Biochemist: Which surface does this nanobody cover on its target, a Roadblock/LAMTOR2 domain-containing protein from Parabasalia?

The target sequence is: MEENFQESLRSLERQAFVRYSTVVDKNGYSISSSGEATKATAAYVREVHNCAREIFPTEDSIKIVIEGTKNAVTIGEQNDFLVGIQVIKELY

The starting nanobody is: QVQLVESGGGLVQPRGSLRLSCAASGFTSSIFFMSWYRQAPGKEREMVSTIFIDLGLTNYSDSVKGRFTISRDNAKNTVYLHMNSLKPEDTAVYYCNAFGVFNSPWGQGTQVTVSS

Here is the predicted structure of the unmutated complex.
Amino acid sequence: MEENFQESLRSLERQAFVRYSTVVDKNGYSISSSGEATKATAAYVREVHNCAREIFPTEDSIKIVIEGTKNAVTIGEQNDFLVGIQVIKELY
Amino acid sequence: QVQLVESGGGLVQPRGSLRLSCAASGFTSSIFFMSWYRQAPGKEREMVSTIFIDLGLTNYSDSVKGRFTISRDNAKNTVYLHMNSLKPEDTAVYYCNAFGVFNSPWGQGTQVTVSS
Repeated sequence: MEENFQESLRSLERQAFVRYSTVVDKNGYSISSSGEATKATAAYVREVHNCAREIFPTEDSIKIVIEGTKNAVTIGEQNDFLVGIQVIKELY
Repeated sequence: QVQLVESGGGLVQPRGSLRLSCAASGFTSSIFFMSWYRQAPGKEREMVSTIFIDLGLTNYSDSVKGRFTISRDNAKNTVYLHMNSLKPEDTAVYYCNAFGVFNSPWGQGTQVTVSS
């Protein structure tokens, strides 16, 4: 595997509003992460994307935004992996 | 592939203003964040401002809060850094970065020099 996910995710540690990032394989396991991500985080990212794919079975790609009052999560596809990033919305 | 081109740098007097532009091309749908960083001679590159492309959420380093504003034009795939109340300590090469996990490209940099 030629991807250097850890270097890419490490650059996010300089972003004050990023709580975590995670790269998730098709089985729901994290292969790289930064910040507050846990094993449960990777599973949730995969499960949410699985549900979205059932809603949009034929879209070329899906990007998911889950927006709460204080936090947001984005989930996107990158090759055969998912990327999940949670951000804090109320930074000054 | 995503490519980034910065522009708008130059020489400006203290308390002056500049607007930097970062135009993105290629696979721009793979981008999660676009950021401005800066690097002065002999110093590490530091984050200046970031915008979350899908939500428009913005973040600023403490040293630029209240003086700089990041914004985007999604139709042009362009992010701007509006810099006001410039100080000599803002002198640096400013770099645009787009975060996508496989491809987090940097622009070539644009020089900003603040001197009296």

Structural biologist: It covers a helix bearing L12, a loop with Q15 and F17, and a largely hydrophobic sheet including T74, V83, I85 and V87, with K63 and K89 at its margins. Numbering is sequential along each chain, not an antibody scheme. Every structure and outcome here is a computed prediction, not a laboratory measurement.

Biochemist: Tell me whether F52T, in the binder's CDR2, leaves predicted binding better or worse than at the start.

Structural biologist: Far better. F52 lies against the target's T74 and V87, whereas T52 meets F17 instead, and the binder's D54 gains contact with target V65. The smaller side chain may let CDR2 settle more comfortably. This mutant becomes the running best.

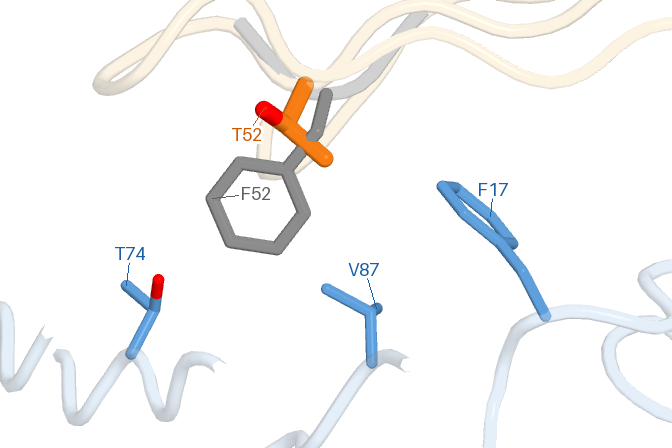
F52T near target F17, T74 and V87, with the old side chain gray, the new one orange and target residues blue. The close-ups each come from a single predicted structure, whose polar contacts are dashed; the text counts only contacts that most of the models share.

Biochemist: Would you expect L57E, also in CDR2, to help the binder engage the target?

Structural biologist: No, it should hinder engagement severely. L57 rests against the target's K89, and although glutamate might pair with lysine, the mutant has no reliable pose. I infer that this spot prefers a nonpolar surface to a charge. Leucine stays.

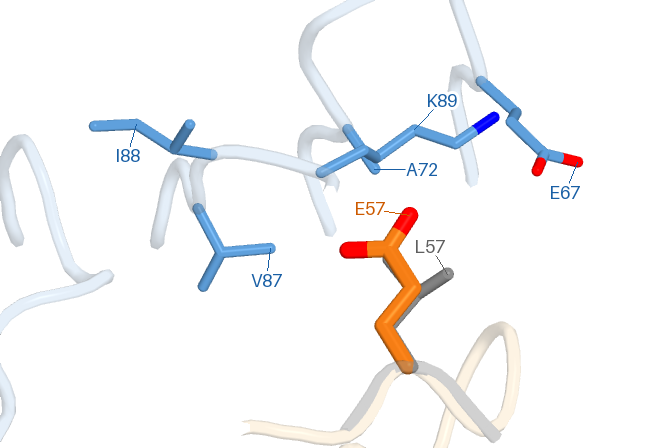
L57E, laid onto the earlier design's pose, near target E67, A72, V87 and K89.

Biochemist: I'm curious whether D54S, in the same loop, holds the target more firmly in the model.

Structural biologist: No, much less firmly. D54 forms a salt bridge with the target's K63 and touches V65. Serine is shorter and uncharged, and no convincing complex emerges, which suggests the bridge matters. We keep aspartate.

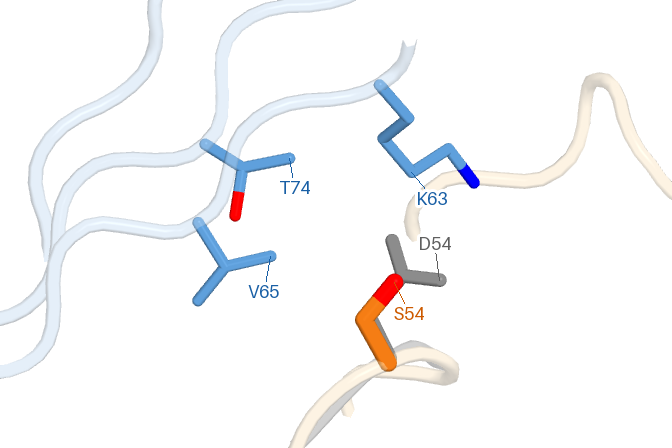
D54S near target K63, V65 and T74.

Biochemist: Does L57I make it a weaker predicted binder?

Structural biologist: No, a stronger one. Isoleucine keeps leucine's contact with the target's K89 and adds F17 and V87. Branching closer to the backbone apparently suits that hydrophobic patch. I57 joins the running best.

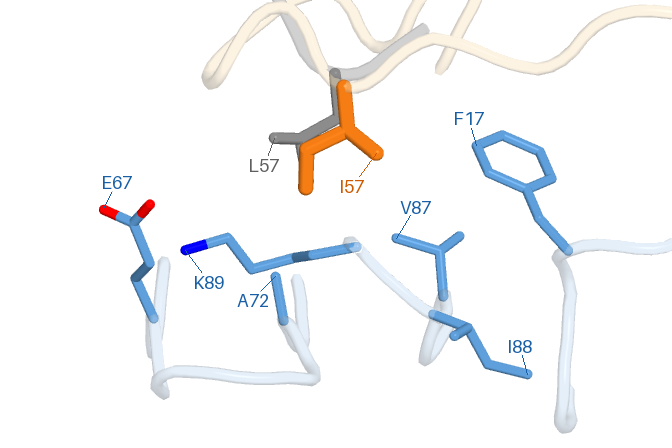
L57I near target F17, V87 and K89.

Biochemist: Is I57W predicted to bind better or worse than the running best?

Structural biologist: Worse. Tryptophan retains the target's V87 and K89 and spreads over E67, K70, N71, A72 and I88, but gives up F17. That loss might matter, though the contacts don't clearly explain why the broader footprint fails to pay. I57 remains.

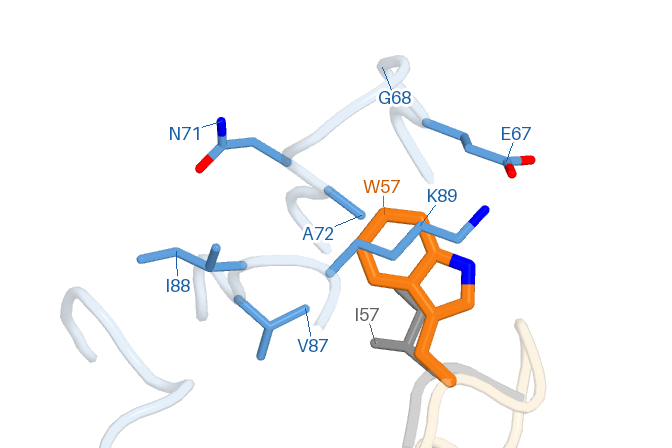
I57W near target E67, N71, A72, V87, I88 and K89.

Biochemist: Should T52D help the binder engage?

Structural biologist: No, it should hinder it. Threonine's contact with the target's F17 goes, and aspartate only grazes T74 and V87. The binder's S35 and Y37 also lose hydrogen bonds to target Q15. A carboxylate is probably ill suited to such nonpolar surroundings, so T52 stays.

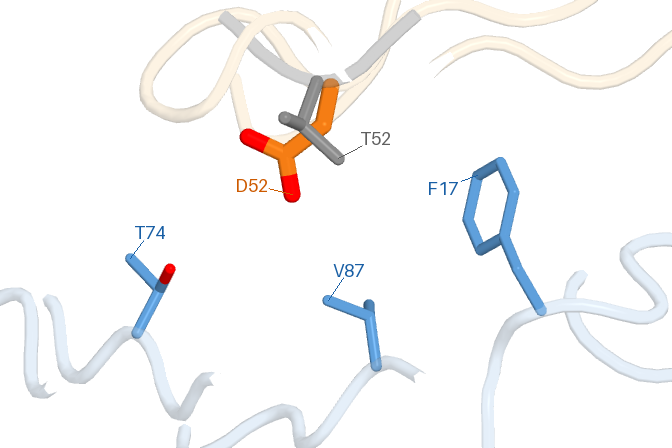
T52D near target F17, T74 and V87.

Biochemist: Turning to CDR1, is the modelled grip any firmer with F33K?

Structural biologist: No, it's far looser. In the running best, F33 nestles against the target's L12, Q15 and V18. With lysine, the model finds no dependable placement for the binder, plausibly because a charge replaces a ring in a mostly greasy site. We keep F33.

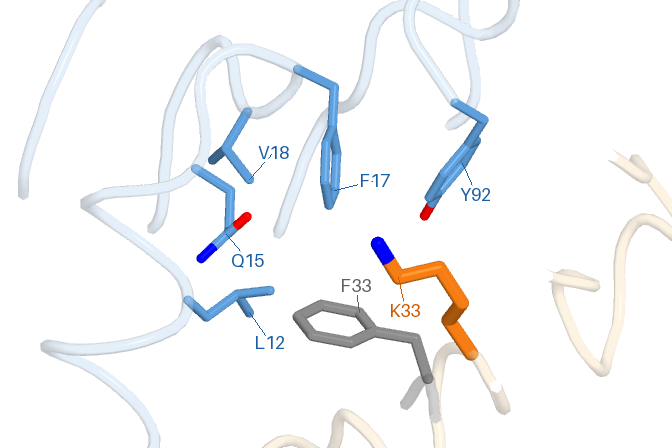
F33K near target L12, Q15, F17 and V18.

Biochemist: Does I53L, in CDR2, weaken predicted binding?

Structural biologist: No, it's essentially unchanged. Neither residue makes a consistent contact with the target, so this conservative substitution has little to act on. It isn't carried forward.

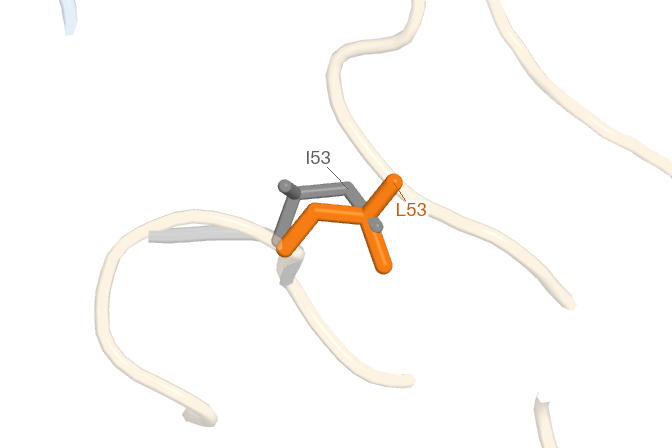
I53L, with no target residue close enough to be drawn.

Biochemist: Tell me how S104Y, in CDR3, compares with the running best.

Structural biologist: Predicted binding looks about equal. Serine just brushes the target's S8, while tyrosine lies along E7, S8 and S11 and hydrogen-bonds to S11. Burying that polar stretch of helix may cost about as much as it returns. S104 stays.

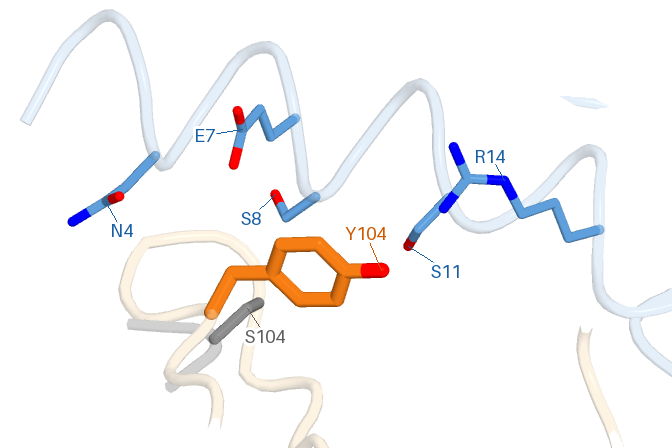
S104Y near target E7, S8 and S11.

Biochemist: Would you expect F32K, T52F and N103G together, one in each CDR, to help?

Structural biologist: No, they should hinder engagement badly. Beforehand, F32 covers the target's T74, V83 and I85, T52 meets F17, and N103 has no lasting contact. The mutant has no trustworthy pose. Lysine on a hydrophobic sheet is suspect, but T52F also undoes a large gain, so the blame can't be apportioned. None is kept.

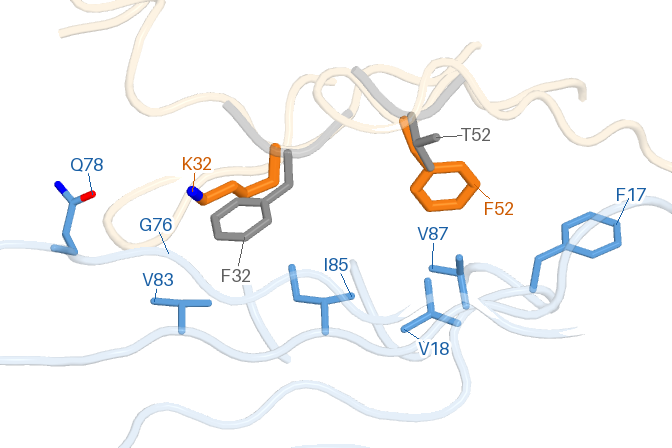
F32K and T52F near target F17, V83, I85 and V87.

Biochemist: I wonder whether I31E, in CDR1, gives a firmer predicted hold.

Structural biologist: No, it's about as firm. I31 hardly reaches the target's K63, and E31 hydrogen-bonds to it through the backbone, without a salt bridge. The side chain seems to matter little here, and isoleucine stays.

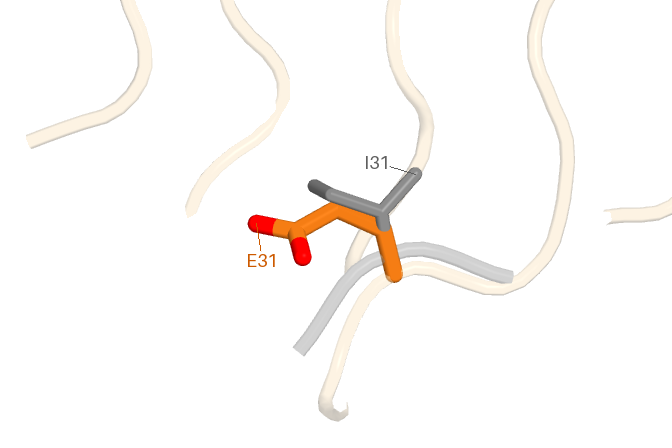
I31E, with no target residue near enough to be shown.

Biochemist: Is the binder expected to be weaker with T50H, in CDR2?

Structural biologist: Yes, much weaker. Histidine preserves threonine's hydrogen bond to the target's Q15 and its contact with F17, but no longer packs against Q15. The binder's F33 and S35 also lose Q15, and T52 loses F17. The larger ring probably crowds its neighbors off this loop. T50 is retained.

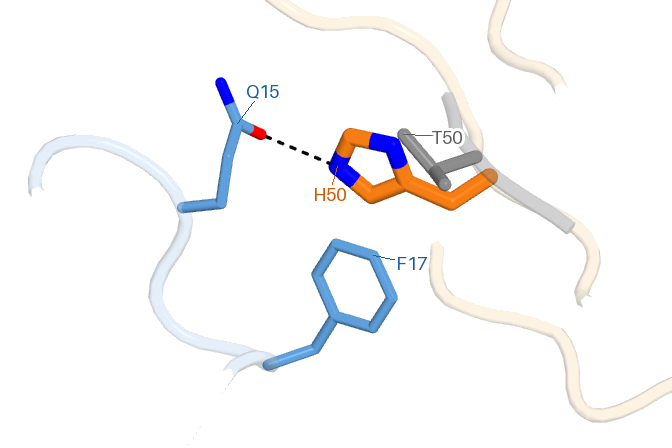
T50H near target Q15 and F17.

Biochemist: Does D54N leave predicted binding better or worse?

Structural biologist: Far worse. Asparagine has nearly aspartate's shape but cannot form the salt bridge to the target's K63, and no credible pose appears. Taken with the serine mutant, that points to the negative charge as the requirement. D54 stays.

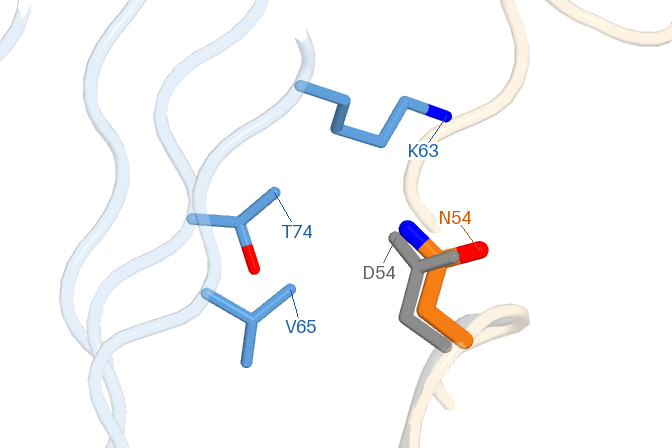
D54N near target K63, V65 and T74.

Biochemist: Would you expect S29F, in CDR1, to improve engagement?

Structural biologist: Yes, it should help. S29 only skims the target's K63, while phenylalanine lies across S61, I62 and K63, with a backbone hydrogen bond to K63. The pose shifts: the binder's F32 gains target I75 and G76, although S30 and S35 lose hydrogen bonds to target Q78 and Q15. The ring seems to anchor this edge of the sheet, and F29 enters the running best.

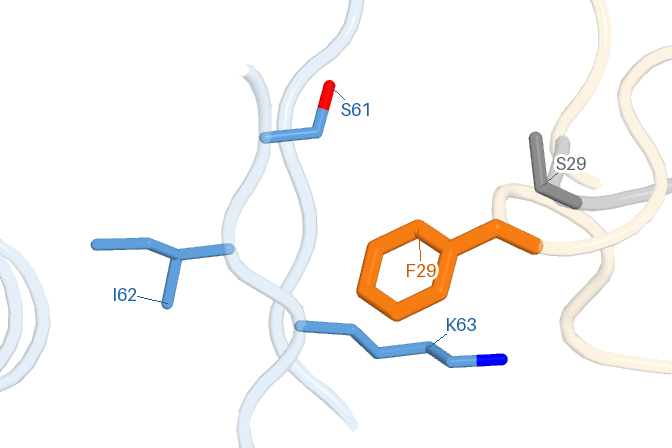
S29F near target S61, I62 and K63.

Biochemist: What about I57L with F102G and N103G in CDR3? Is the target held more firmly in the model?

Structural biologist: No, about as firmly. Leucine keeps the target's K89 but drops F17 and V87. Position 102 trades packing on N79 for a faint touch on Q78, and 103 stays marginal. The binder's S35 and Y37 gain hydrogen bonds to target Q15, while N59 loses its own. Gains and losses may cancel, but I can't separate them. The running best stands.

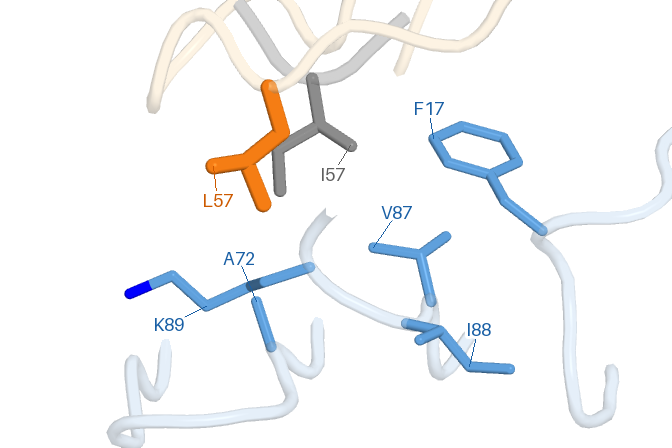
I57L near target F17, V87 and K89.

Biochemist: Does combining I57W with V101S and F102G make a weaker predicted binder?

Structural biologist: No, a stronger one. Tryptophan again leaves the target's F17 and stretches from E67 and A72 to K89. V101 has only glancing contacts with target F5 and Q78, whereas S101 fits against G76 and E77 and hydrogen-bonds to the E77 backbone. G102 gives up N79 for a backbone hydrogen bond to Q78. A slimmer CDR3 tip may approach the strand more closely. Tryptophan alone was a setback in an earlier background, so no single substitution gets the credit. All three are carried forward.

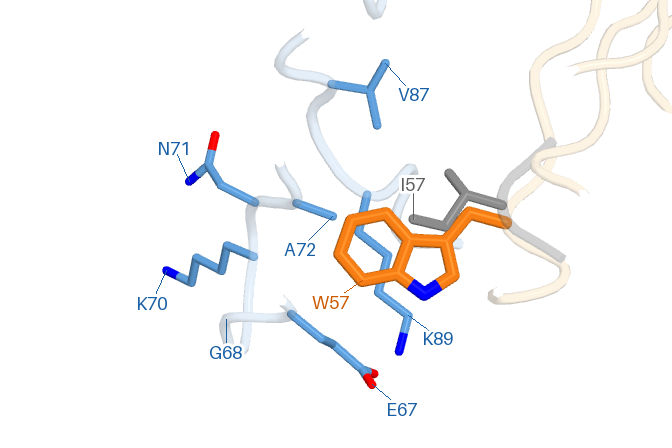
I57W near target E67, K70, N71, A72, V87 and K89.

Biochemist: Tell me whether F99N, in CDR3, is predicted to be better or worse than the running best.

Structural biologist: Far worse. F99 sits between the target's helix, at F5, S8, L9 and L12, and its sheet, at V83 and I85. Asparagine keeps only L12 and adds a backbone hydrogen bond to S11, and the binder adopts a different pose. A small amide presumably can't fill that hydrophobic pocket. We keep F99.

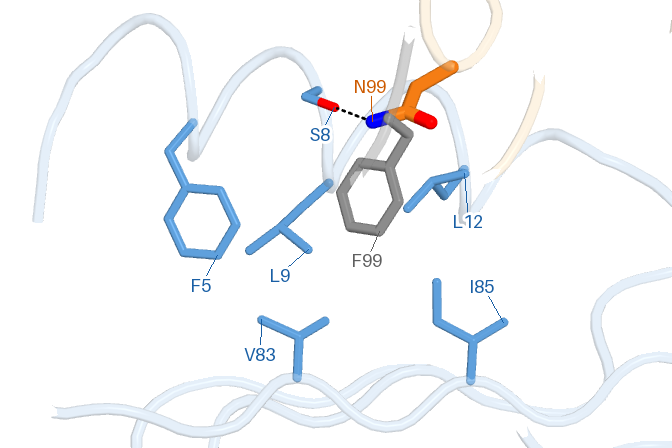
F99N near target F5, S8, L9, L12, V83 and I85.

Biochemist: Would you expect F32L, in CDR1, to help?

Structural biologist: No, engagement seems unaffected in the prediction. Leucine keeps phenylalanine's contacts with the target's K63, T74 and G76, but not I75, V83 or I85. A smaller hydrophobic residue appears to suffice. F32 stays.

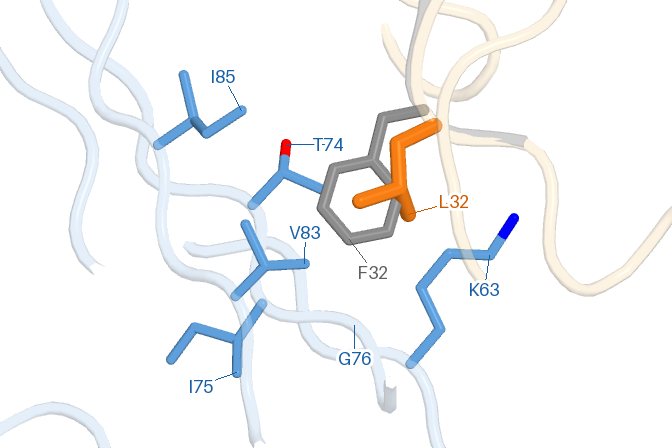
F32L near target K63, T74, I75, G76, V83 and I85.

Biochemist: So which design comes out best overall?

Structural biologist: The one carrying S29F, F52T, L57W, V101S and F102G relative to the start. It is predicted to bind far better than the starting nanobody, and its modelled interface is confident.

Its sequence is: QVQLVESGGGLVQPRGSLRLSCAASGFTFSIFFMSWYRQAPGKEREMVSTITIDLGWTNYSDSVKGRFTISRDNAKNTVYLHMNSLKPEDTAVYYCNAFGSGNSPWGQGTQVTVSS

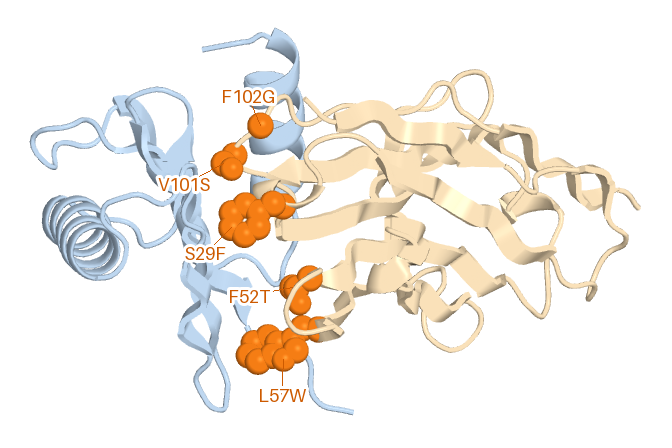
The whole final complex, with the target pale blue, the binder pale orange and side chains that differ from the start as orange spheres.

Biochemist: What does this target want from a binder?

Structural biologist: The predictions favor hydrophobic anchors: the binder's F99 between helix and sheet, F33 by target L12, and F29 over target S61 to K63, with phenylalanine or leucine at binder position 32. They favor aspartate at 54, paired with the target's K63, and compact threonines at 50 and 52 beside the target's Q15 and F17.

Binder position 57 favors a nonpolar side chain. Isoleucine beats leucine, while tryptophan comes out ahead only in the design that also has F29, S101 and G102, where the CDR3 tip hydrogen-bonds to the target's E77 and Q78. The substitutions at 31, 53 and 104 make little difference.

The predictions argue against neutralizing 54, adding bulk at 50 or 52, putting an acid at 52 or 57, and replacing F33 with lysine or F99 with asparagine. Extra contacts alone don't ensure better predicted binding.